The target is an ArsR family transcriptional regulator from Lachnospiraceae, possibly a single domain of it.

Target sequence: MSEETLFELTDLFKILGDPTRIKLILLLANREYCVSELADQIGTTHSAISHQLSLLRAKRLLYKRKSGRQIYYTLAKRKIIILIEAGQMILKQKDSESVKH

Starting nanobody, numbered sequentially along the chain: QVQLVESGGGPVEAGGSLRLSCAASGRTSSIDNMAWFRQAPGKEREFLSVLNLPIGIASIADSVKGRFTMSRDPAKITVYLQMNGLKPEDTAVYYCAAQRGGRSRSLRRWGSYGDWGQGTQVTVSS

Here is the predicted structure of the unmutated complex.
């Protein structure tokens, strides 16, 4: 693994280190949303959601499209869901009694 | 096309708890969001909570945050409202609502929901 790839991978995991960003990724994988609907879904302010969306867009994780007066977001790199699912599987894994010291 | 049935209401003493249920039936596969509202006599319907049914994420109105929690049964199209620390001002008819597919400008407005239950009465005595 190159040094460049190592830093890029680390940066990707830092993006996942926030509960609001994980919720946004899960919602946007399901369908597109505007900022006001995402704010209502998560239960926070329009400005807080806009800030998080700009961070995700800066990492090229979202598509943005304009439709009339509304701006809609969708997930661009859908394989990031695999990382979230793998994390869930790790969290469900119990310490095994079969592992000997 | 979607039928919603609330249950679990009734009289309760101040400080007590109730758990409301809302079962959805009919063409439920198109439901995006389910929500709880309440309406006290002479007042407009008040938003309490919304749950994104496909993802299971819920949010709660600030007025009841810390006392009310919304959840779902992952095996069924049933959502719950757990109400703790009940006060006389929580006395109202509680409604379950569903928003089927598509985009909404606001999930907190009752007009964004096309399907409603008939409501369940919650009465909190002092």
């Amino acid at each position: 693994m190159s040094e460049e790839t190592l830093f890029e991978l680390t940066d990707l995991f830092k993006i996942l280190g926030d509960p609001t960003r994980i919720k946004l990724i899960l919602l946007l994988a399901n369908r597109e949303y505007c900022v006001s609907e995402l704010a209502d879904q998560i239960g926070t302010t329009h400005s807080a959601i806009s800030h998080q969306l700009s961070l995700l867009r800066a990492k090229r994780l979202l598509y943005k499209r304009k439709s009339g007066r509304q701006i809609y977001y969708t997930l661009a790199k859908r394989k990031i869901i695999i990382l979230i699912e793998a994390g869930q599987m790790i969290l469900k894994q119990k310490d095994s009694e079969s592992v000997k010291h | 096309q979607v039928q919603l049935v609330e249950s679990g209401g009734g009289p309760v003493e101040a400080g007590g708890s109730l758990r409301l249920s809302c079962a959805a039936s009919g063409r439920t596969s198109s439901i995006d969001n389910m929500a709880w509202f309440r309406q006290a006599p002479g007042k407009e319907r008040e938003f309490l909570s919304v749950l994104n049914l496909p993802i299971g994420i819920a949010s709660i109105a600030d007025s009841v945050k810390g006392r009310f929690t919304m959840s779902r049964d992952p095996a069924k199209i049933t959502v719950y409202l757990q109400m703790n620390g009940l006060k006389p001002e929580d006395t109202a008819v509680y409604y379950c609502a569903a928003q089927r597919g598509g985009r909404s400008r606001s999930l907190r407005r009752w007009g964004s929901y096309g399907d409603w239950g008939q409501g369940t009465q919650v009465t909190v005595s002092s």

The structures and outcomes that follow are all computed, and none has been checked by experiment.

## Variant 1: I57T+L107Y

I57T+L107Y is predicted to leave the binder less able to bind the target. In the starting design, I57 in CDR2 rests against target K23 and L27, while L107 in CDR3 lies on target E37, D40 and Q41 and hydrogen-bonds to D40 through its backbone. Neither replacement holds a lasting contact, and the binder docks differently. Threonine may offer too little nonpolar surface, or tyrosine too much bulk. The starting design remains the parent sequence.

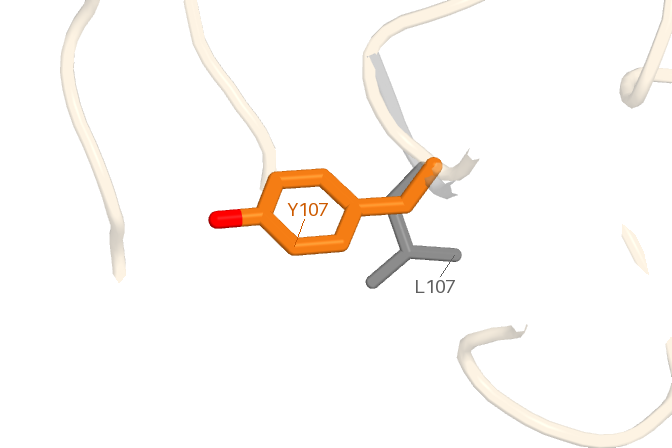
L107Y with the old binder laid onto the new pose, old side chain gray and new orange; target residues, blue elsewhere, are too distant to draw. In every panel, a dashed line is a polar contact in that particular model; some don't hold up in repeat predictions, and the text doesn't count them.

## Variant 2: I55L

With I55L, predicted affinity is severely compromised. I55 in CDR2 nestles against target L26, L27 and N30, but with leucine no reliable binding arrangement emerges. The two side chains are isomers, so this patch probably cares about shape as well as hydrophobicity.

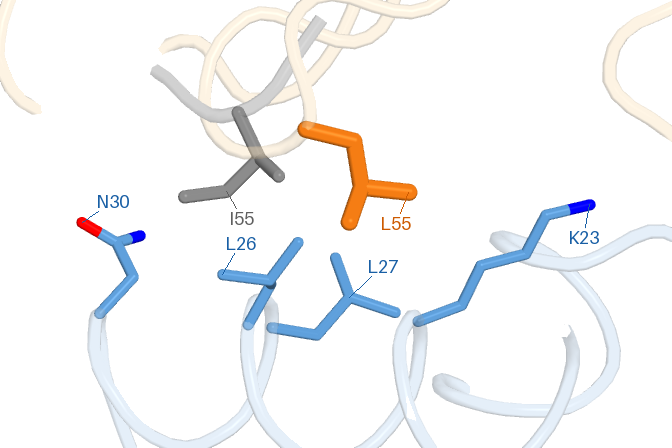
I55L beside target K23, L26, L27 and N30.

## Variant 3: S59H+S104E

For S59H+S104E, the expected consequence is a large loss of binding. S59 in CDR2 hydrogen-bonds to the backbone of target D40, and S104 in CDR3 grazes target C34 and E37. The variant has no convincing docked structure. Histidine could crowd the target backbone, and glutamate could repel E37.

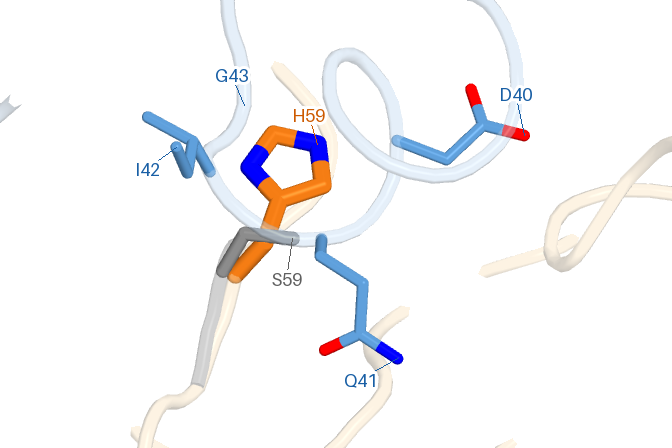
S59H beside target D40, Q41, I42 and G43.

## Variant 4: G102Q+L107D

G102Q+L107D is predicted to leave the binder far less able to bind. G102 in CDR3 only brushes target R31, whereas L107 covers target E37, D40 and Q41. Again the complex cannot be placed with confidence. An aspartate facing two acidic residues is a plausible cause, though the glutamine may contribute.

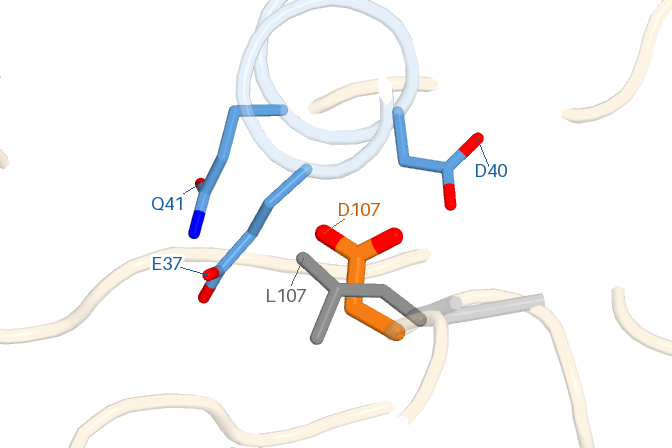
L107D beside target E37, D40 and Q41, with the variant laid onto the earlier pose.

## Variant 5: R108D

Modelled affinity for R108D is essentially unaltered. R108 in CDR3 leans on target D40, and aspartate gives up that contact. The binder shifts: its N52 releases target L27, Y33 and Q41, while its D32 picks up Y33 and Q41, perhaps in compensation. The parent sequence stays as it is.

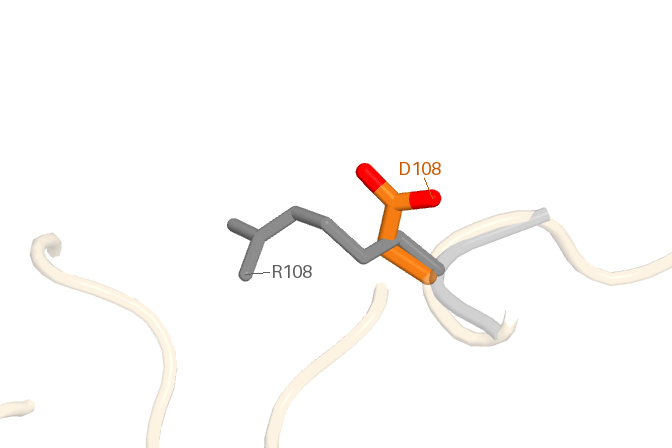
R108D with the old binder laid onto the new pose and no target residue near enough to draw.

## Variant 6: D32E

D32E brings a predicted gain in binding. In CDR1, D32 forms a salt bridge with target R31. Glutamate keeps it and adds a hydrogen bond to target Y33, presumably through its longer reach. This seems to outweigh a close approach to the like-charged target E37 and lost packing of I55 on target N30 and R103 on target E32. The variant becomes the parent sequence.

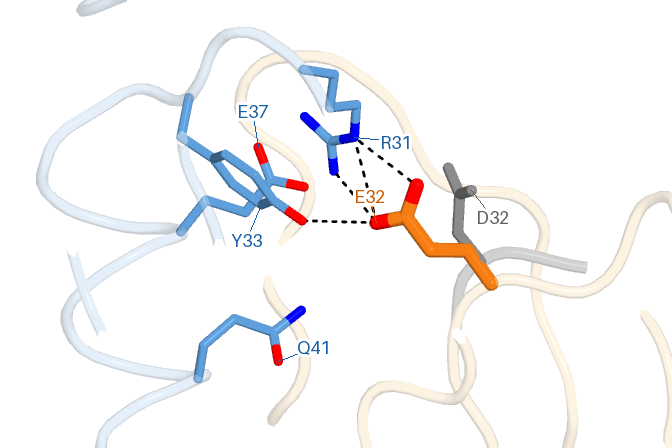
D32E beside target R31, Y33, E37 and Q41.

## Variant 7: E32D+G56N

E32D+G56N is expected to make the binder less able to bind. Returning to aspartate preserves the salt bridge to target R31 but forfeits the bond to target Y33. Position 56 in CDR2 makes no steady contact either way, and S106 gains a hydrogen bond to target D40. The result fits a preference for glutamate, although G56N may share responsibility.

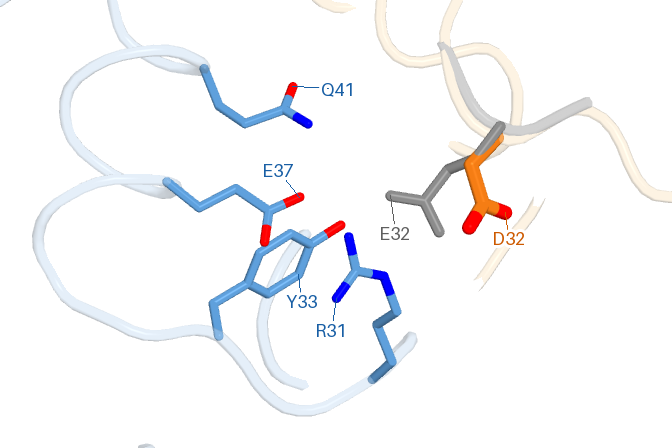
E32D beside target R31, Y33, E37 and Q41.

## Variant 8: I57L+S104G

Predicted affinity improves with I57L+S104G. Leucine keeps the packing on target K23 and L27. Where S104 merely skimmed the target, G104 hydrogen-bonds through its backbone to target E37, and neighbouring R103 gains a bond to target S67. Glycine may let CDR3 settle closer, but neither mutation is tested alone. Both join the parent sequence.

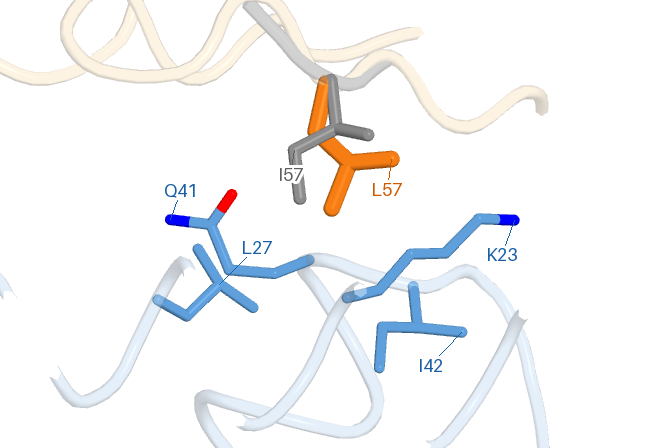
I57L beside target K23, L27, Q41 and I42.

## Variant 9: G102E+L107P

The computed effect of G102E+L107P on complex formation is a gain. E102, like the glycine, only grazes target R31 and E37. Proline still packs on target D40 and Q41 but, lacking an amide hydrogen, loses leucine's backbone bond to D40. Hydrogen bonds form elsewhere, from binder E32 to target Y33, N52 to target Q41 and S106 to target D40. Proline may brace the loop in a useful shape. Both mutations are carried forward.

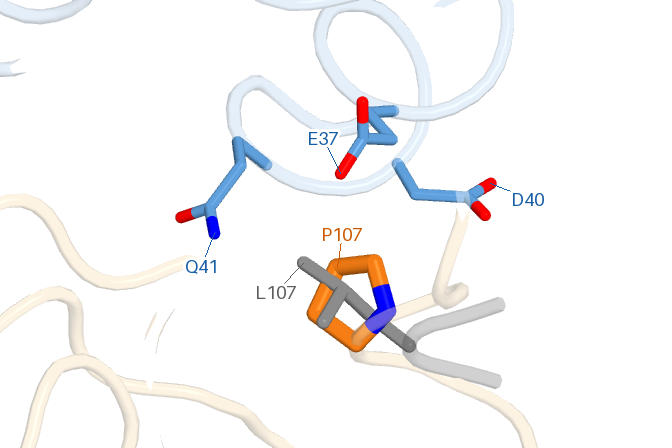
L107P beside target E37, D40 and Q41.

## Variant 10: S59G+G101A

S59G+G101A is predicted to weaken binding. S59 now hydrogen-bonds to the backbone of both target D40 and Q41, and glycine, with no hydroxyl, retains only a faint touch on Q41. Position 101 in CDR3 brushes target R31 before and after, so the missing hydroxyl is the likelier explanation.

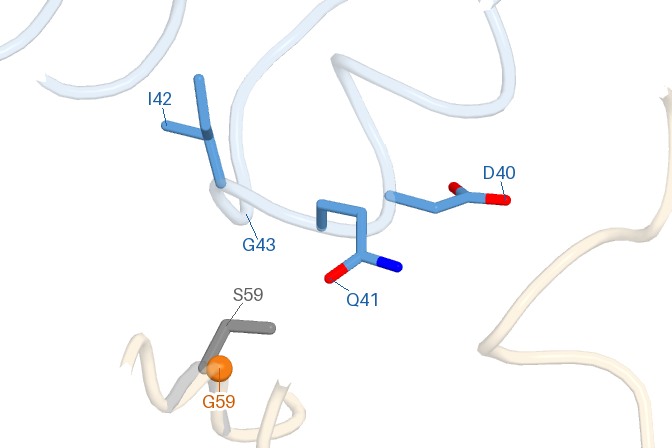
S59G beside target D40, Q41, I42 and G43.

## Variant 11: N52V+R105D

For N52V+R105D, modelled affinity falls sharply. N52 in CDR2 packs on target L27 and Q41 and hydrogen-bonds to Q41, while valine keeps only the Q41 packing. R105 in CDR3 lightly touches target E37, which aspartate leaves and may repel. L57 also loses target I42, and S59 trades its two backbone partners for that of I42. New contacts with target N30 apparently do not compensate.

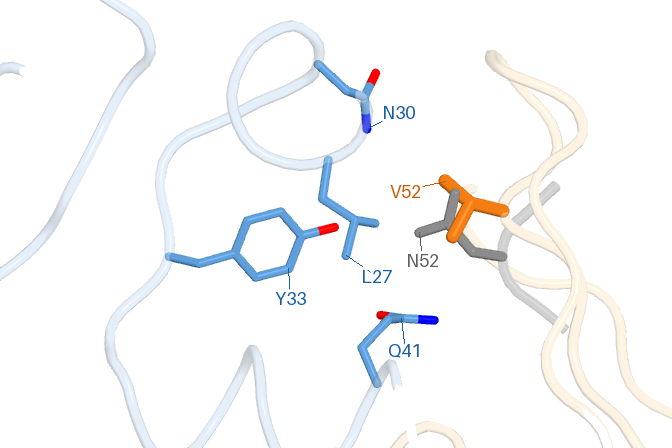
N52V beside target L27, N30, Y33 and Q41.

## Variant 12: R108K

R108K carries a predicted loss of binding. In this parent sequence, R108 both packs on target D40 and hydrogen-bonds to its backbone. Lysine keeps the charge and packing but not the bond. That bond was absent when R108D was tolerated, suggesting that arginine has become more valuable as its surroundings have changed.

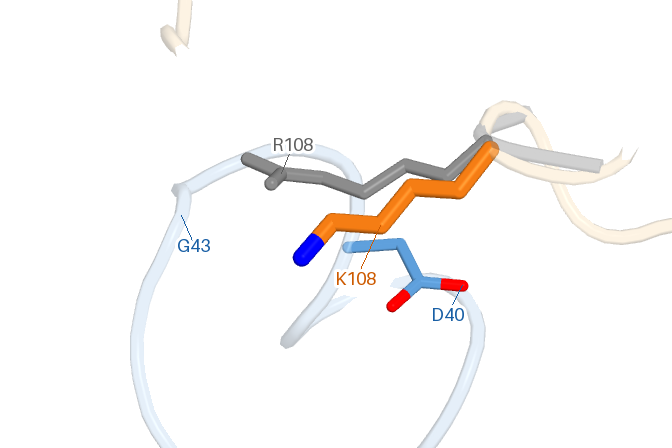
R108K beside target D40 and G43.

## Variant 13: E32P+S106M

E32P+S106M is expected to leave the binder much less able to bind. Proline removes the carboxylate that engages target R31 and Y33, and methionine replaces the CDR3 hydroxyl bonded to target D40. No dependable complex is found, and either loss could be responsible.

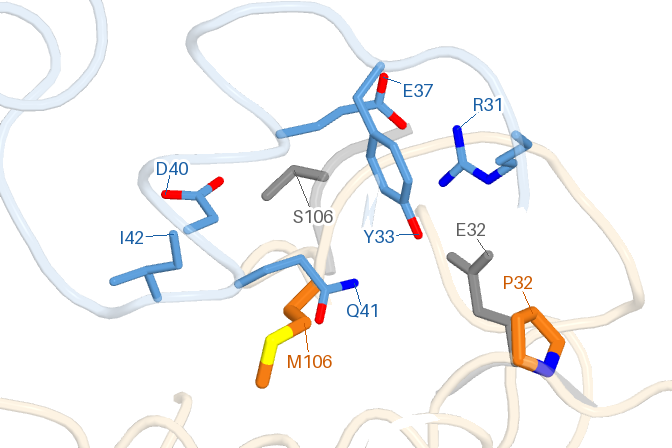
E32P+S106M beside target R31, Y33, E37, D40, Q41 and I42, with the variant laid onto the earlier pose.

## Variant 14: Q99L+P107L

Predicted affinity is reduced by Q99L+P107L. Position 99 in CDR3 has no lasting target contact in either form. Leucine at 107 keeps the packing and recovers its backbone bond to target D40, yet S106 and R108 lose their bonds to D40, and S59 loses its bond to target Q41. This supports the idea that proline organizes its neighbours, though Q99L could act indirectly.

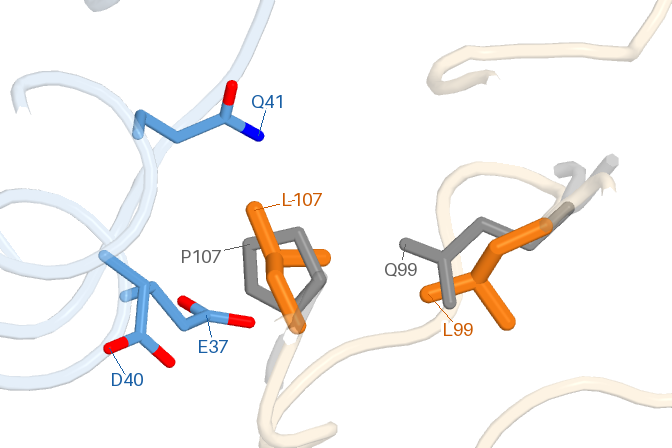
P107L+Q99L, shown with target E37, D40 and Q41.

## Variant 15: I55L+R108S

The modelled consequence of I55L+R108S is a large loss of binding. Leucine still packs on target L26 and L27, serine replaces arginine's contacts with its own hydrogen bonds to target D40, and R105 gains a backbone bond to target E37. These contacts hardly explain the drop. However, N52 lets go of target L27 and Q41, and I55L was already damaging alone, so it may disturb CDR2.

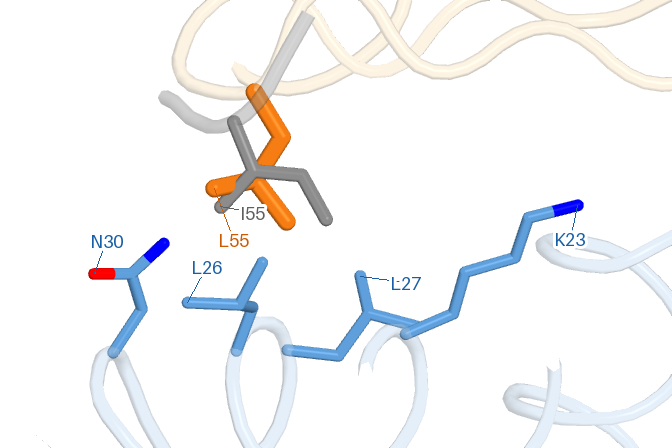
I55L beside target K23, L26, L27 and N30.

## Variant 16: L57T+S106A

L57T+S106A is predicted to make the binder far less able to bind. L57 spans target K23 and I42, whereas the smaller threonine reaches only K23. Alanine cannot make serine's hydrogen bond to target D40. The bonds from N52 to target Q41 and S59 to target D40 also vanish, while P54 gains packing on target N30. Both mutations plausibly contribute.

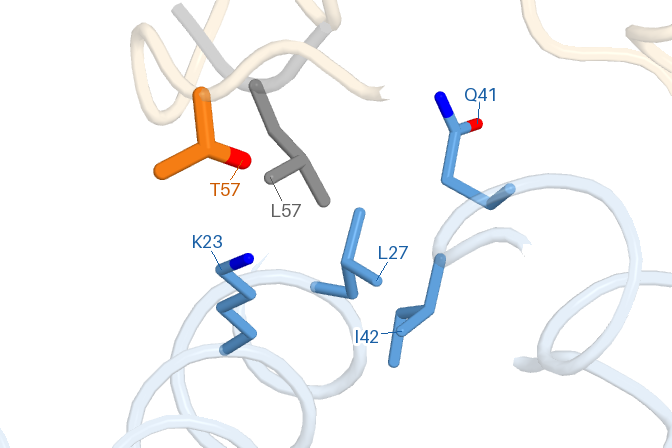
L57T beside target K23, L27, Q41 and I42.

## What the predictions favor

The best design is variant 9, carrying D32E+I57L+G102E+S104G+L107P. It is predicted to bind far better than the starting nanobody, with a confidently modelled interface.

Final sequence: QVQLVESGGGPVEAGGSLRLSCAASGRTSSIENMAWFRQAPGKEREFLSVLNLPIGLASIADSVKGRFTMSRDPAKITVYLQMNGLKPEDTAVYYCAAQRGERGRSPRRWGSYGDWGQGTQVTVSS

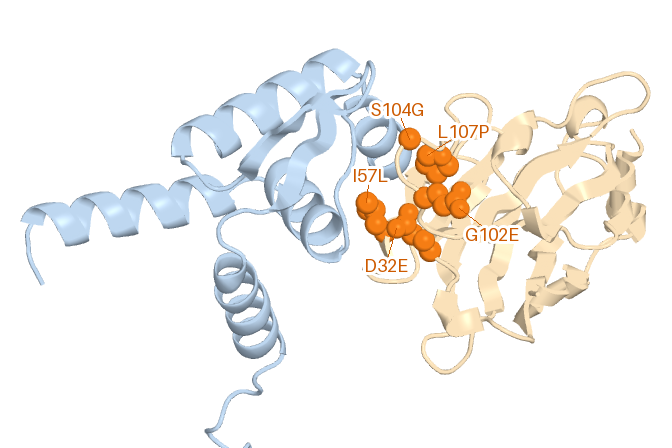
The final complex, target pale blue and binder pale orange, with side chains that differ from the start as orange spheres.

The predictions favor nonpolar CDR2 side chains against target K23, L26, L27 and I42: isoleucine at 55, and leucine or isoleucine at 57. In CDR1, they favor glutamate at 32, long enough to engage both target R31 and Y33.

Target D40 and Q41 are the polar hub. Binder N33, N52, S59, S106 and R108 hydrogen-bond to them, with P107 packed alongside. Nearby, G104 bonds to target E37, and R103 pairs with target E32 and bonds to S67. The support for G104 and P107 comes from paired mutations, and E102 has no clear role.

The predictions argue against leucine at 55 and, in the final setting, lysine at 108. Less certainly, since these came in pairs, they discourage threonine at 57, tyrosine at 107, removing the hydrogen-bonding groups at 32, 52, 59 or 106, and placing acids at 104, 105 or 107, near target E37 and D40.